Client: What is the target, and where is the site?

Consultant: It is an HPt domain-containing protein from Planctomycetota, and the sequence may cover just one domain. The site is a helical surface that mixes hydrophobic, small and charged residues.

Client: Here is the target: MTGTPTKSEPLCSLLGEDPELRDIVELFVEEMAERISSLLDGLNGSDWEGLRRRAHQLKGAAGSYGFPPITDSASRLEEAIRKSHPEGEIRRLVEELVDLCGRAQAAP

And the starting nanobody: EVKLVESGGGLVQPGGSLRLSCAASGSIYPLNEMGWYRQTPGKQRDLVADIFLNLKAYYGDSVKGRFTISRDNTKNTVYLQMNSLKPEDTAVYYCYGLFLLPSEYWGQGTQVTVSS

The two are predicted to dock like this:
Amino acid sequence: MTGTPTKSEPLCSLLGEDPELRDIVELFVEEMAERISSLLDGLNGSDWEGLRRRAHQLKGAAGSYGFPPITDSASRLEEAIRKSHPEGEIRRLVEELVDLCGRAQAAP
Amino acid sequence: EVKLVESGGGLVQPGGSLRLSCAASGSIYPLNEMGWYRQTPGKQRDLVADIFLNLKAYYGDSVKGRFTISRDNTKNTVYLQMNSLKPEDTAVYYCYGLFLLPSEYWGQGTQVTVSS
């Protein structure tokens, strides 16, 4: 539904056609490769607090720029880290979040 | 260049209240995240509260129910209302802002001291 799109399907912002926000949404999407790299670096380096902080930041930014599936995924990742869930679960949540981020687009 | 200027710290008795303010200048776009961290000597900065452009707010566990964060997007300013203050709230409080990575911004800090 409004959750995770199918593989290869782009994830478009709910705000991509808002003229007051379009430029900022495009900037957010353009920076997604850097955010993905930061998440993977945190996971691979076992930097759990850094990873939690990046998830928190992404939760808020995605919520502000119209990407609810990214917000939901980032929120689950942050909570899993806060509650010291098993590393396998944290890895799976990071992989989910990275996939969503990689498919983000400002508009169709 | 973005600059963050804090105000409102000081000395207060346990159970008292303070209100912190932080104004951001020099940004073409509003900061997506604004908030407050606090630090005691020898420890890392801890999140007190932050608030995003869409006005969603998040709080550290030790301050939930006692502190309220808000922001005025037209003034690019964030506020922290601190009620029911305890001696353990004594710290330097830093205003924090984030637009896009890696552009994190920090204020100079304001001292809050809760002492009888």

How do they meet?

Consultant: I number each chain sequentially, without an antibody scheme. The nanobody's CDR1 lies against target I24, L27 and Y65, its CDR2 along the stretch from H56 to S64, and its CDR3 against L27, E31, R35, R53 and Q57. These structures and binding effects may be plausible, but all are computed rather than measured.

Client: Round one makes L53I/F99Y/L101I in the nanobody. What happens?

Consultant: Predicted affinity falls. In CDR2, I53 settles against target Y65, but in CDR3, Y99 finds no steady partner and I101 gives up leucine's packing on target R35 and backbone hydrogen bond to E31. Binder N54 also loses its bond to the backbone of target G63. The start remains the running best.

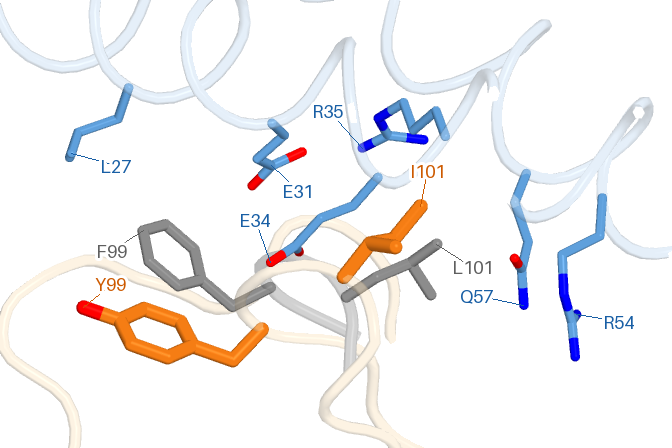
L101I and F99Y near target L27, E31 and R35, with old side chains gray, new ones orange and target residues blue. Each close-up shows one of several predicted models, with close polar atoms joined by dashes; the discussion ignores those that don't recur across predictions.

Client: What about D50R/N54G/L100T?

Consultant: Predicted affinity falls sharply, and no reliable pose emerges. In the start, binder D50 hydrogen-bonds to target H56, N54 to the G63 backbone, and L100 rests on target L27 and E31. All three are replaced together, so I cannot apportion the loss.

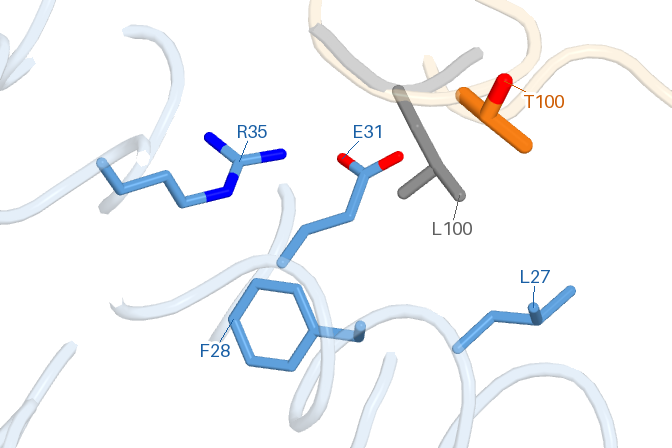
L100T near target L27, F28 and E31, with the variant laid onto the earlier pose.

Client: And L53A/L101Y?

Consultant: Here predicted affinity rises. Binder L53 only grazes the target, whereas A53 makes a backbone hydrogen bond to target S64. Y101 keeps the backbone bond to target E31 and reaches further than leucine, lying against E34, R35, S38 and R54 and hydrogen-bonding to the last two. Either substitution could be responsible, and both enter the running best.

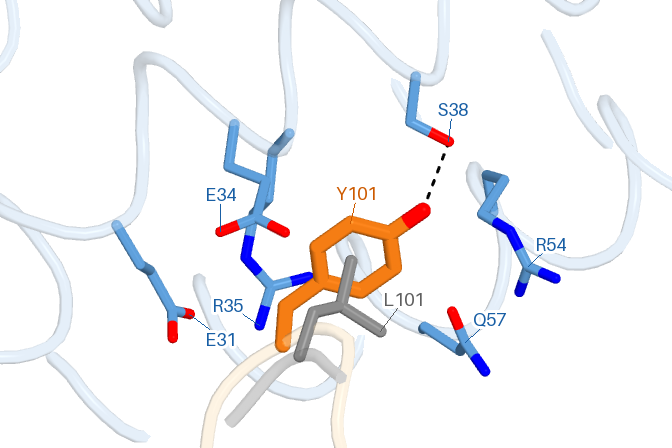
L101Y beside target E31, E34, R35, S38 and R54.

Client: How does D50F fare?

Consultant: It brings a large fall in predicted affinity, and the model cannot place the binder with confidence. The CDR2 aspartate both touches and hydrogen-bonds to target H56. A phenyl ring is bulkier and cannot make that bond, which probably explains the loss.

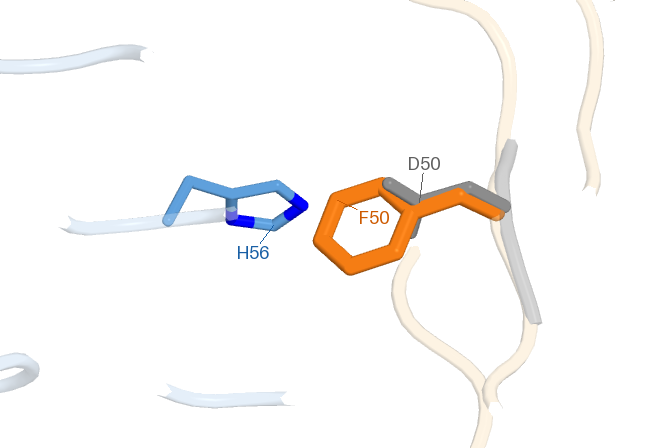
D50F beside target H56, with the variant laid onto the earlier pose.

Client: What does Y96N do?

Consultant: Predicted affinity falls. This CDR3 tyrosine leans on target R53 and hydrogen-bonds to Q57, while asparagine hardly reaches R53. Binder E104 loses its own bond to Q57 too. Polarity alone seems insufficient without tyrosine's length.

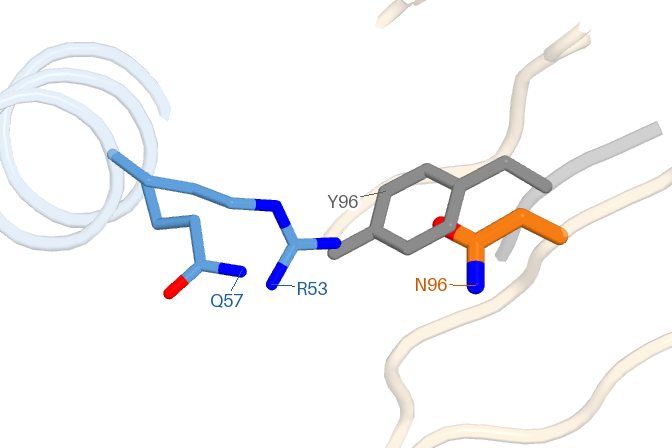
Y96N beside target R53 and Q57.

Client: Next is L100E/Y101F/P102V, all in CDR3.

Consultant: Predicted affinity falls steeply. F101 leaves the tyrosine's polar partners, target S38 and R54, for a largely hydrophobic patch including I24, L27, F28 and Y65. V102 touches target E34 as proline does, and E100 brings a possibly unwelcome negative charge near target E31. Contacts shift in the other loops too, suggesting a rearranged interface, so these substitutions stay out.

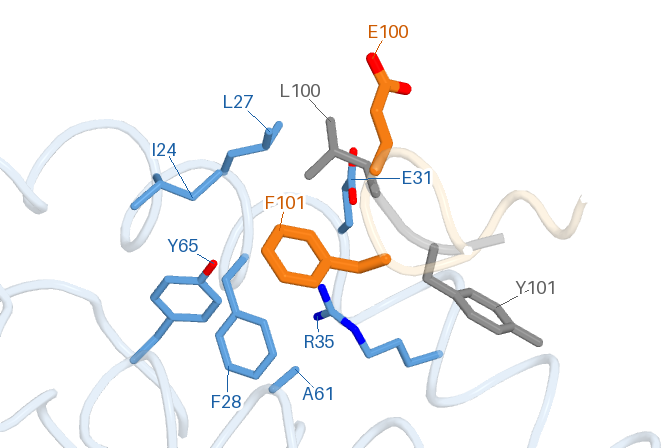
Y101F and L100E among target I24, L27, F28, E31 and Y65.

Client: And A53H/L100F/Y101E?

Consultant: The fall in predicted affinity is large. H53 lacks alanine's backbone bond to target S64. E101 forms a salt bridge with target R54 but surrenders the backbone bond to E31 and the packing on E34 and R35. F100 gains contact with target L27, F28 and E31, yet the new contacts apparently do not repay the losses.

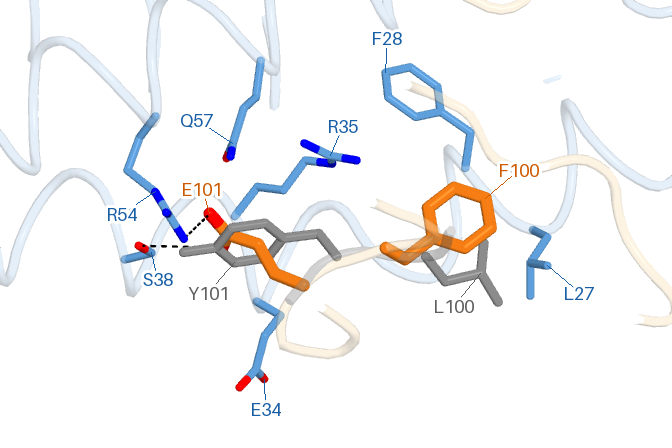
Y101E and L100F near target L27, F28, S38 and R54.

Client: What comes of N32H/L98Q/Y101P?

Consultant: Predicted affinity rises, making this the running best. In CDR1, H32 keeps asparagine's hydrogen bond to target Y65, adds one to E31 and touches I24. Q98 lies on target Q57 as leucine does. P101 lacks tyrosine's hydrogen bonds but sits against target E31, E34 and R35, and binder F99 gains contact with target L27. Histidine's bridging is an attractive explanation, though nothing isolates it.

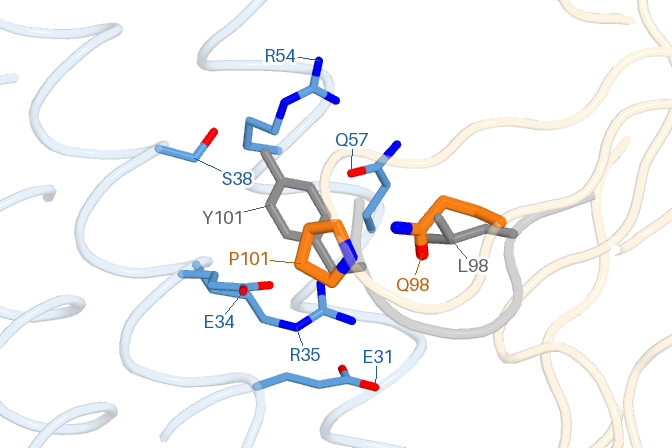
Y101P and L98Q near target E31, E34, R35 and Q57.

Client: How about F52G/F99P?

Consultant: Predicted affinity falls a long way, with no trustworthy pose. In the running best, binder F52 covers target H56, Q57 and G60, and F99 covers I24 and L27. Removing both rings presumably strips hydrophobic contact from separate parts of the site, and glycine and proline may also alter the loops.

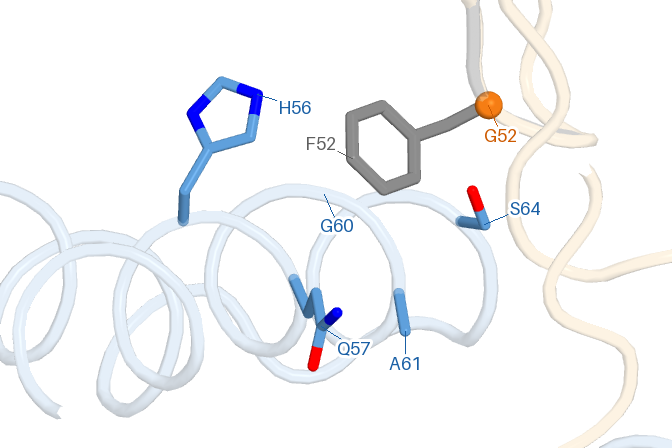
F52G near target H56, Q57 and G60, with the variant laid onto the earlier pose.

Client: What about N54H alone?

Consultant: There is a steep fall in predicted affinity. The CDR2 asparagine hydrogen-bonds to target S64 and the G63 backbone. Histidine still bonds to S64 but only rests against G63. Its ring may suit this close approach less well, although the modest change in contacts does not explain so large a loss.

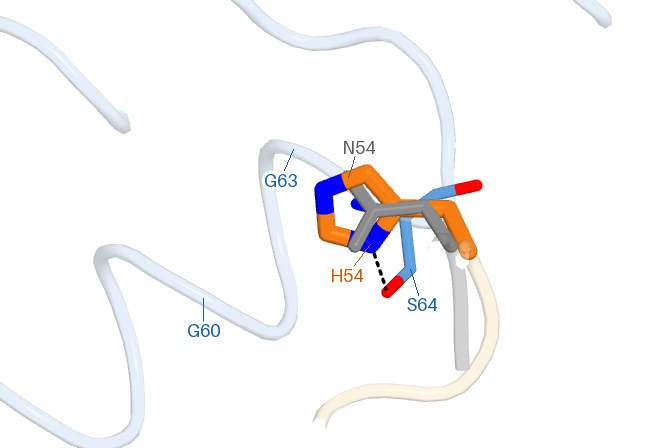
N54H beside target G60, G63 and S64.

Client: And A53L, restoring the starting residue?

Consultant: Predicted affinity falls sharply. Both side chains touch target Y65, but with leucine, binder N54 loses a hydrogen bond to target S64 and H32 loses packing on E31. I infer that bulk here unsettles neighbouring contacts, which would favour keeping alanine.

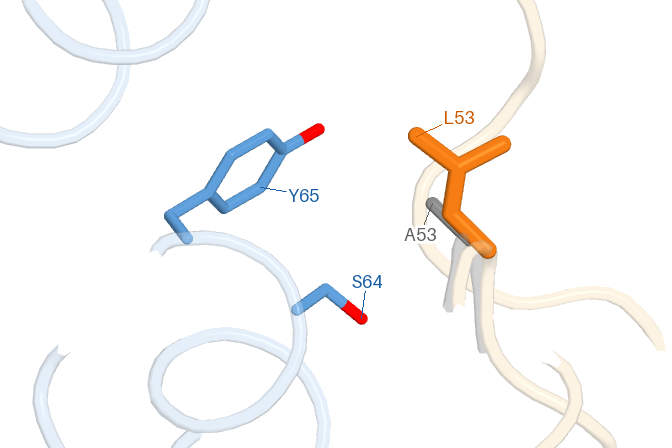
A53L beside target S64 and Y65.

Client: What happens with F52V?

Consultant: Predicted affinity falls heavily, and the pose becomes uncertain. Target G60 has no side chain, leaving room for a flat ring to lie against the helix beside H56 and Q57. Valine is hydrophobic too, but probably too short to cover that surface.

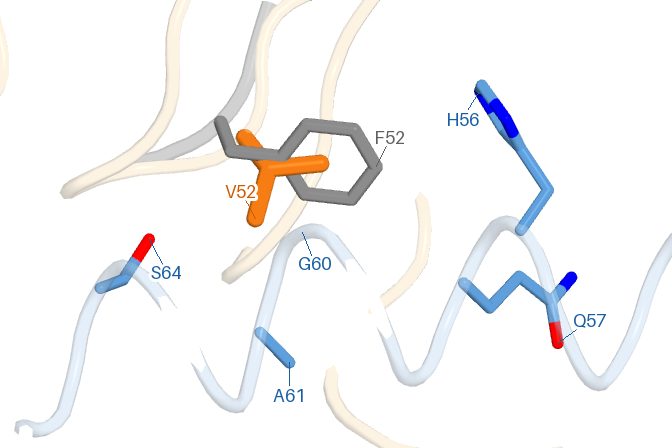
F52V near target H56, Q57 and G60, with the variant laid onto the earlier pose.

Client: The next round is P30W/E33Y/L100N.

Consultant: Predicted affinity falls. Two CDR1 positions that scarcely meet the target now engage it: W30 lies on target I24 and L27 and bonds to Y65, and Y33 bonds to Q57. N100 hydrogen-bonds to target E31, where leucine only packs. Against that, binder Y29 loses target I24, N54 loses its G63 bond, and framework Y37 switches from target R53 to R52. The new contacts may come at the expense of established ones.

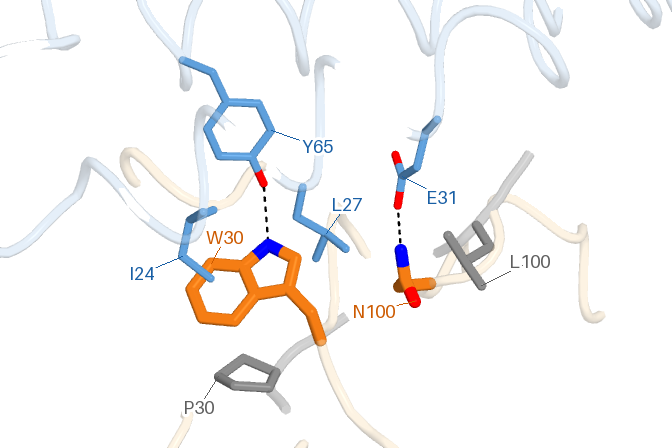
P30W and L100N near target I24, L27, E31 and Y65, with the old binder laid onto the new pose.

Client: And N54V?

Consultant: It causes a large fall in predicted affinity and leaves no dependable pose. Valine's side chain cannot hydrogen-bond to target G63 or S64. Since polar histidine also does poorly, the position seems to need asparagine's shape as well as its polarity.

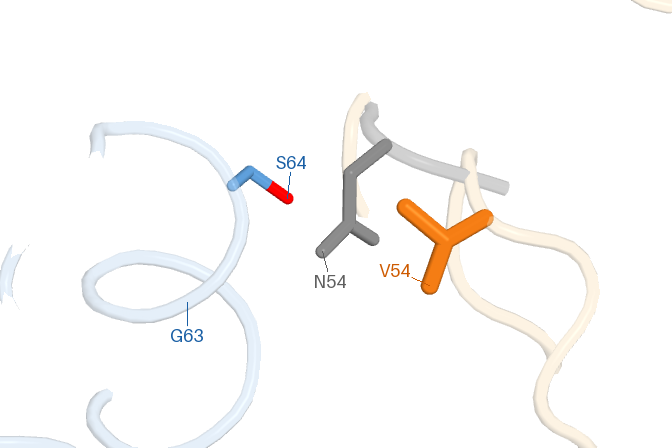
N54V beside target G63 and S64.

Client: What does F99I give?

Consultant: Predicted affinity falls. The CDR3 phenylalanine rests on target I24 and L27, whereas isoleucine leaves that hydrophobic patch and merely brushes E31 and R35. The ring's reach seems to matter.

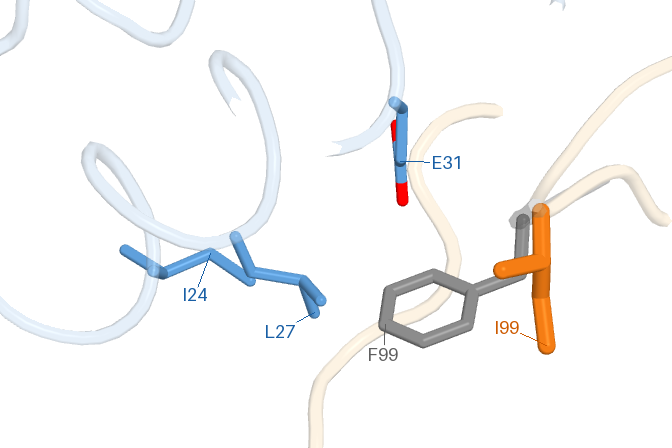
F99I near target I24, L27 and E31.

Client: And P101L?

Consultant: Predicted affinity holds about level. Leucine keeps proline's contact with target E34 and R35, though not E31. Binder Q98 gains a hydrogen bond to R35 while H32 loses packing on E31, perhaps an even trade. The running best keeps proline.

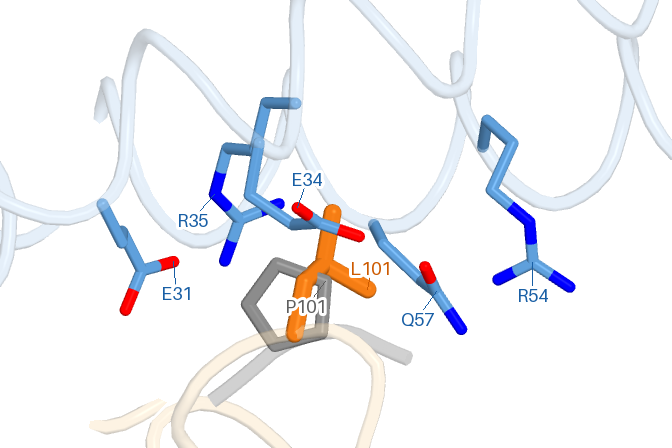
P101L beside target E31, E34 and R35.

Client: How does D50E/F52Y do?

Consultant: Predicted affinity falls greatly, with no convincing pose. Both substitutions are conservative, but each lengthens a CDR2 side chain already touching target H56. The fit there may be too close for an extra methylene or hydroxyl, though I cannot say which matters.

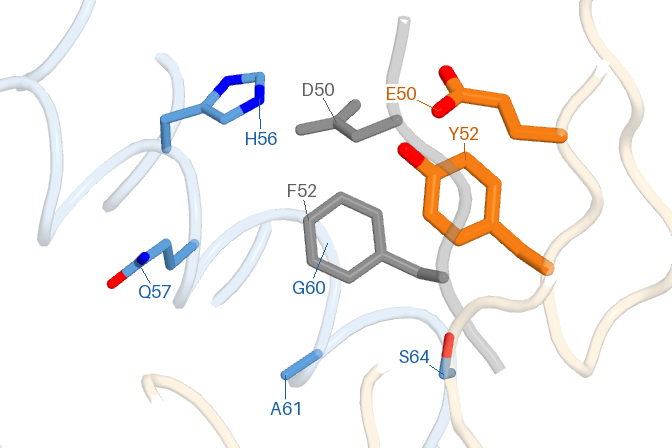
F52Y and D50E near target H56, Q57 and G60, with the variant laid onto the earlier pose.

Client: What about P102F?

Consultant: Predicted affinity rises. This CDR3 proline has no lasting contact, whereas F102 spreads over target E34, R35, S38 and R54 and makes a backbone hydrogen bond to E31, much as Y101 does in round three. A ring can lie along the carbon stems of charged side chains, and phenylalanine has the backbone NH that proline lacks. Binder Q98 also bonds to target R35. These gains seem to outweigh the packing lost by binder H32 and P101 on E31 and by F99 on L27, and F102 joins the running best.

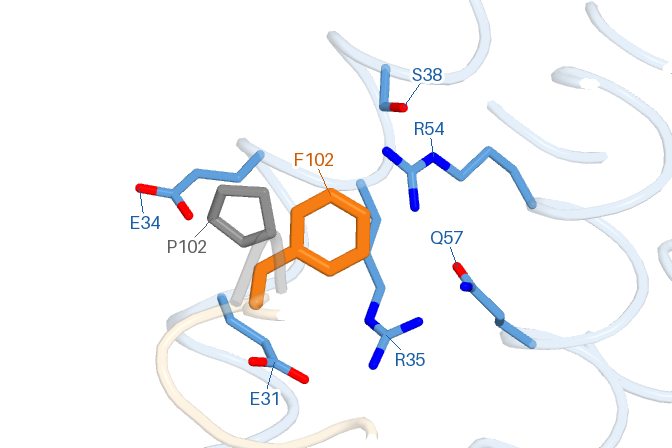
P102F near target E31, E34, R35, S38 and R54, with the old binder laid onto the new pose.

Client: And Y58H/L100F?

Consultant: Predicted affinity falls markedly. In CDR2, H58 keeps tyrosine's contact with target H56 but loses K59. F100 extends beyond leucine's partners to target I24, F28 and Y65, while binder F52 loses target Q57 and N54 loses some of its hold on S64. Either substitution could be disturbing CDR2.

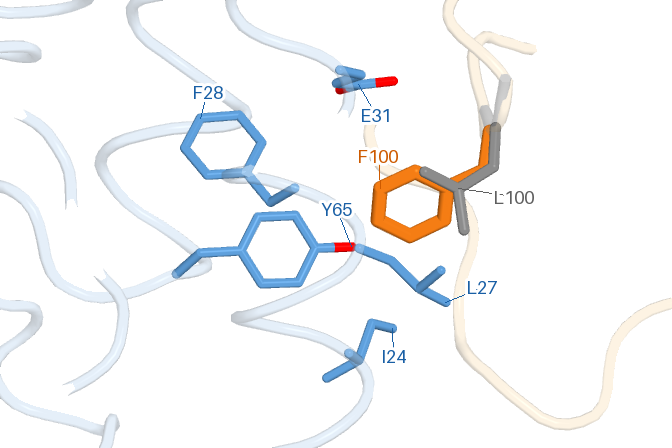
L100F among target I24, L27, F28, E31 and Y65.

Client: Which design is best overall?

Consultant: The one from round eighteen, carrying N32H/L53A/L98Q/L101P/P102F. Its predicted affinity is far above the start's, and its interface is modelled with confidence.

Its sequence is: EVKLVESGGGLVQPGGSLRLSCAASGSIYPLHEMGWYRQTPGKQRDLVADIFANLKAYYGDSVKGRFTISRDNTKNTVYLQMNSLKPEDTAVYYCYGQFLPFSEYWGQGTQVTVSS

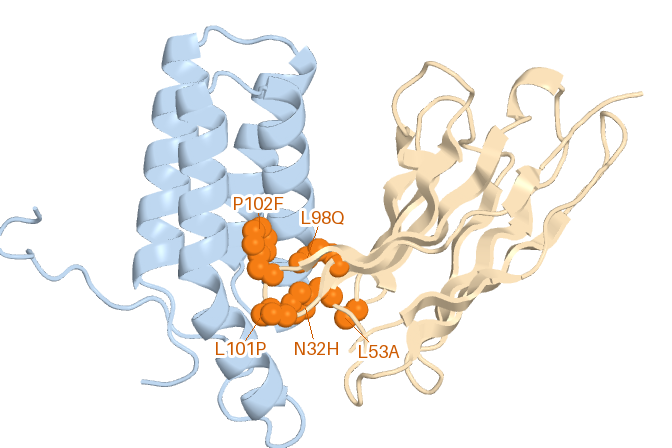
The final complex, with the target pale blue, the binder pale orange and side chains differing from the start as orange spheres.

Client: So what does this target want from a binder?

Consultant: The predictions favour a closely fitted CDR2: aspartate at 50 for target H56, phenylalanine at 52 over G60, a small residue at 53 and asparagine at 54 for S64. Binder Y58 lies alongside, on target H56 and K59.

They also favour binder Y29, F99 and L100 over the hydrophobic patch at target I24 and L27, with H32 bridging target E31 and Y65. In CDR3, they prefer a long hydrogen-bonding tyrosine at 96 for target Q57 and an aromatic ring at 102 across E34, R35, S38 and R54. Binder E104 supplies the negative charge for target R53 and R54, Q98 bonds to R35, and position 101 accepts proline or leucine.

The predictions argue against replacing binder D50, F52 or N54, enlarging A53, or trading the rings at 96 and 99 for smaller side chains. Every variant that replaces L100 also loses predicted affinity, though always alongside other substitutions. Added contacts appear worthwhile only when the CDR2 fit survives them.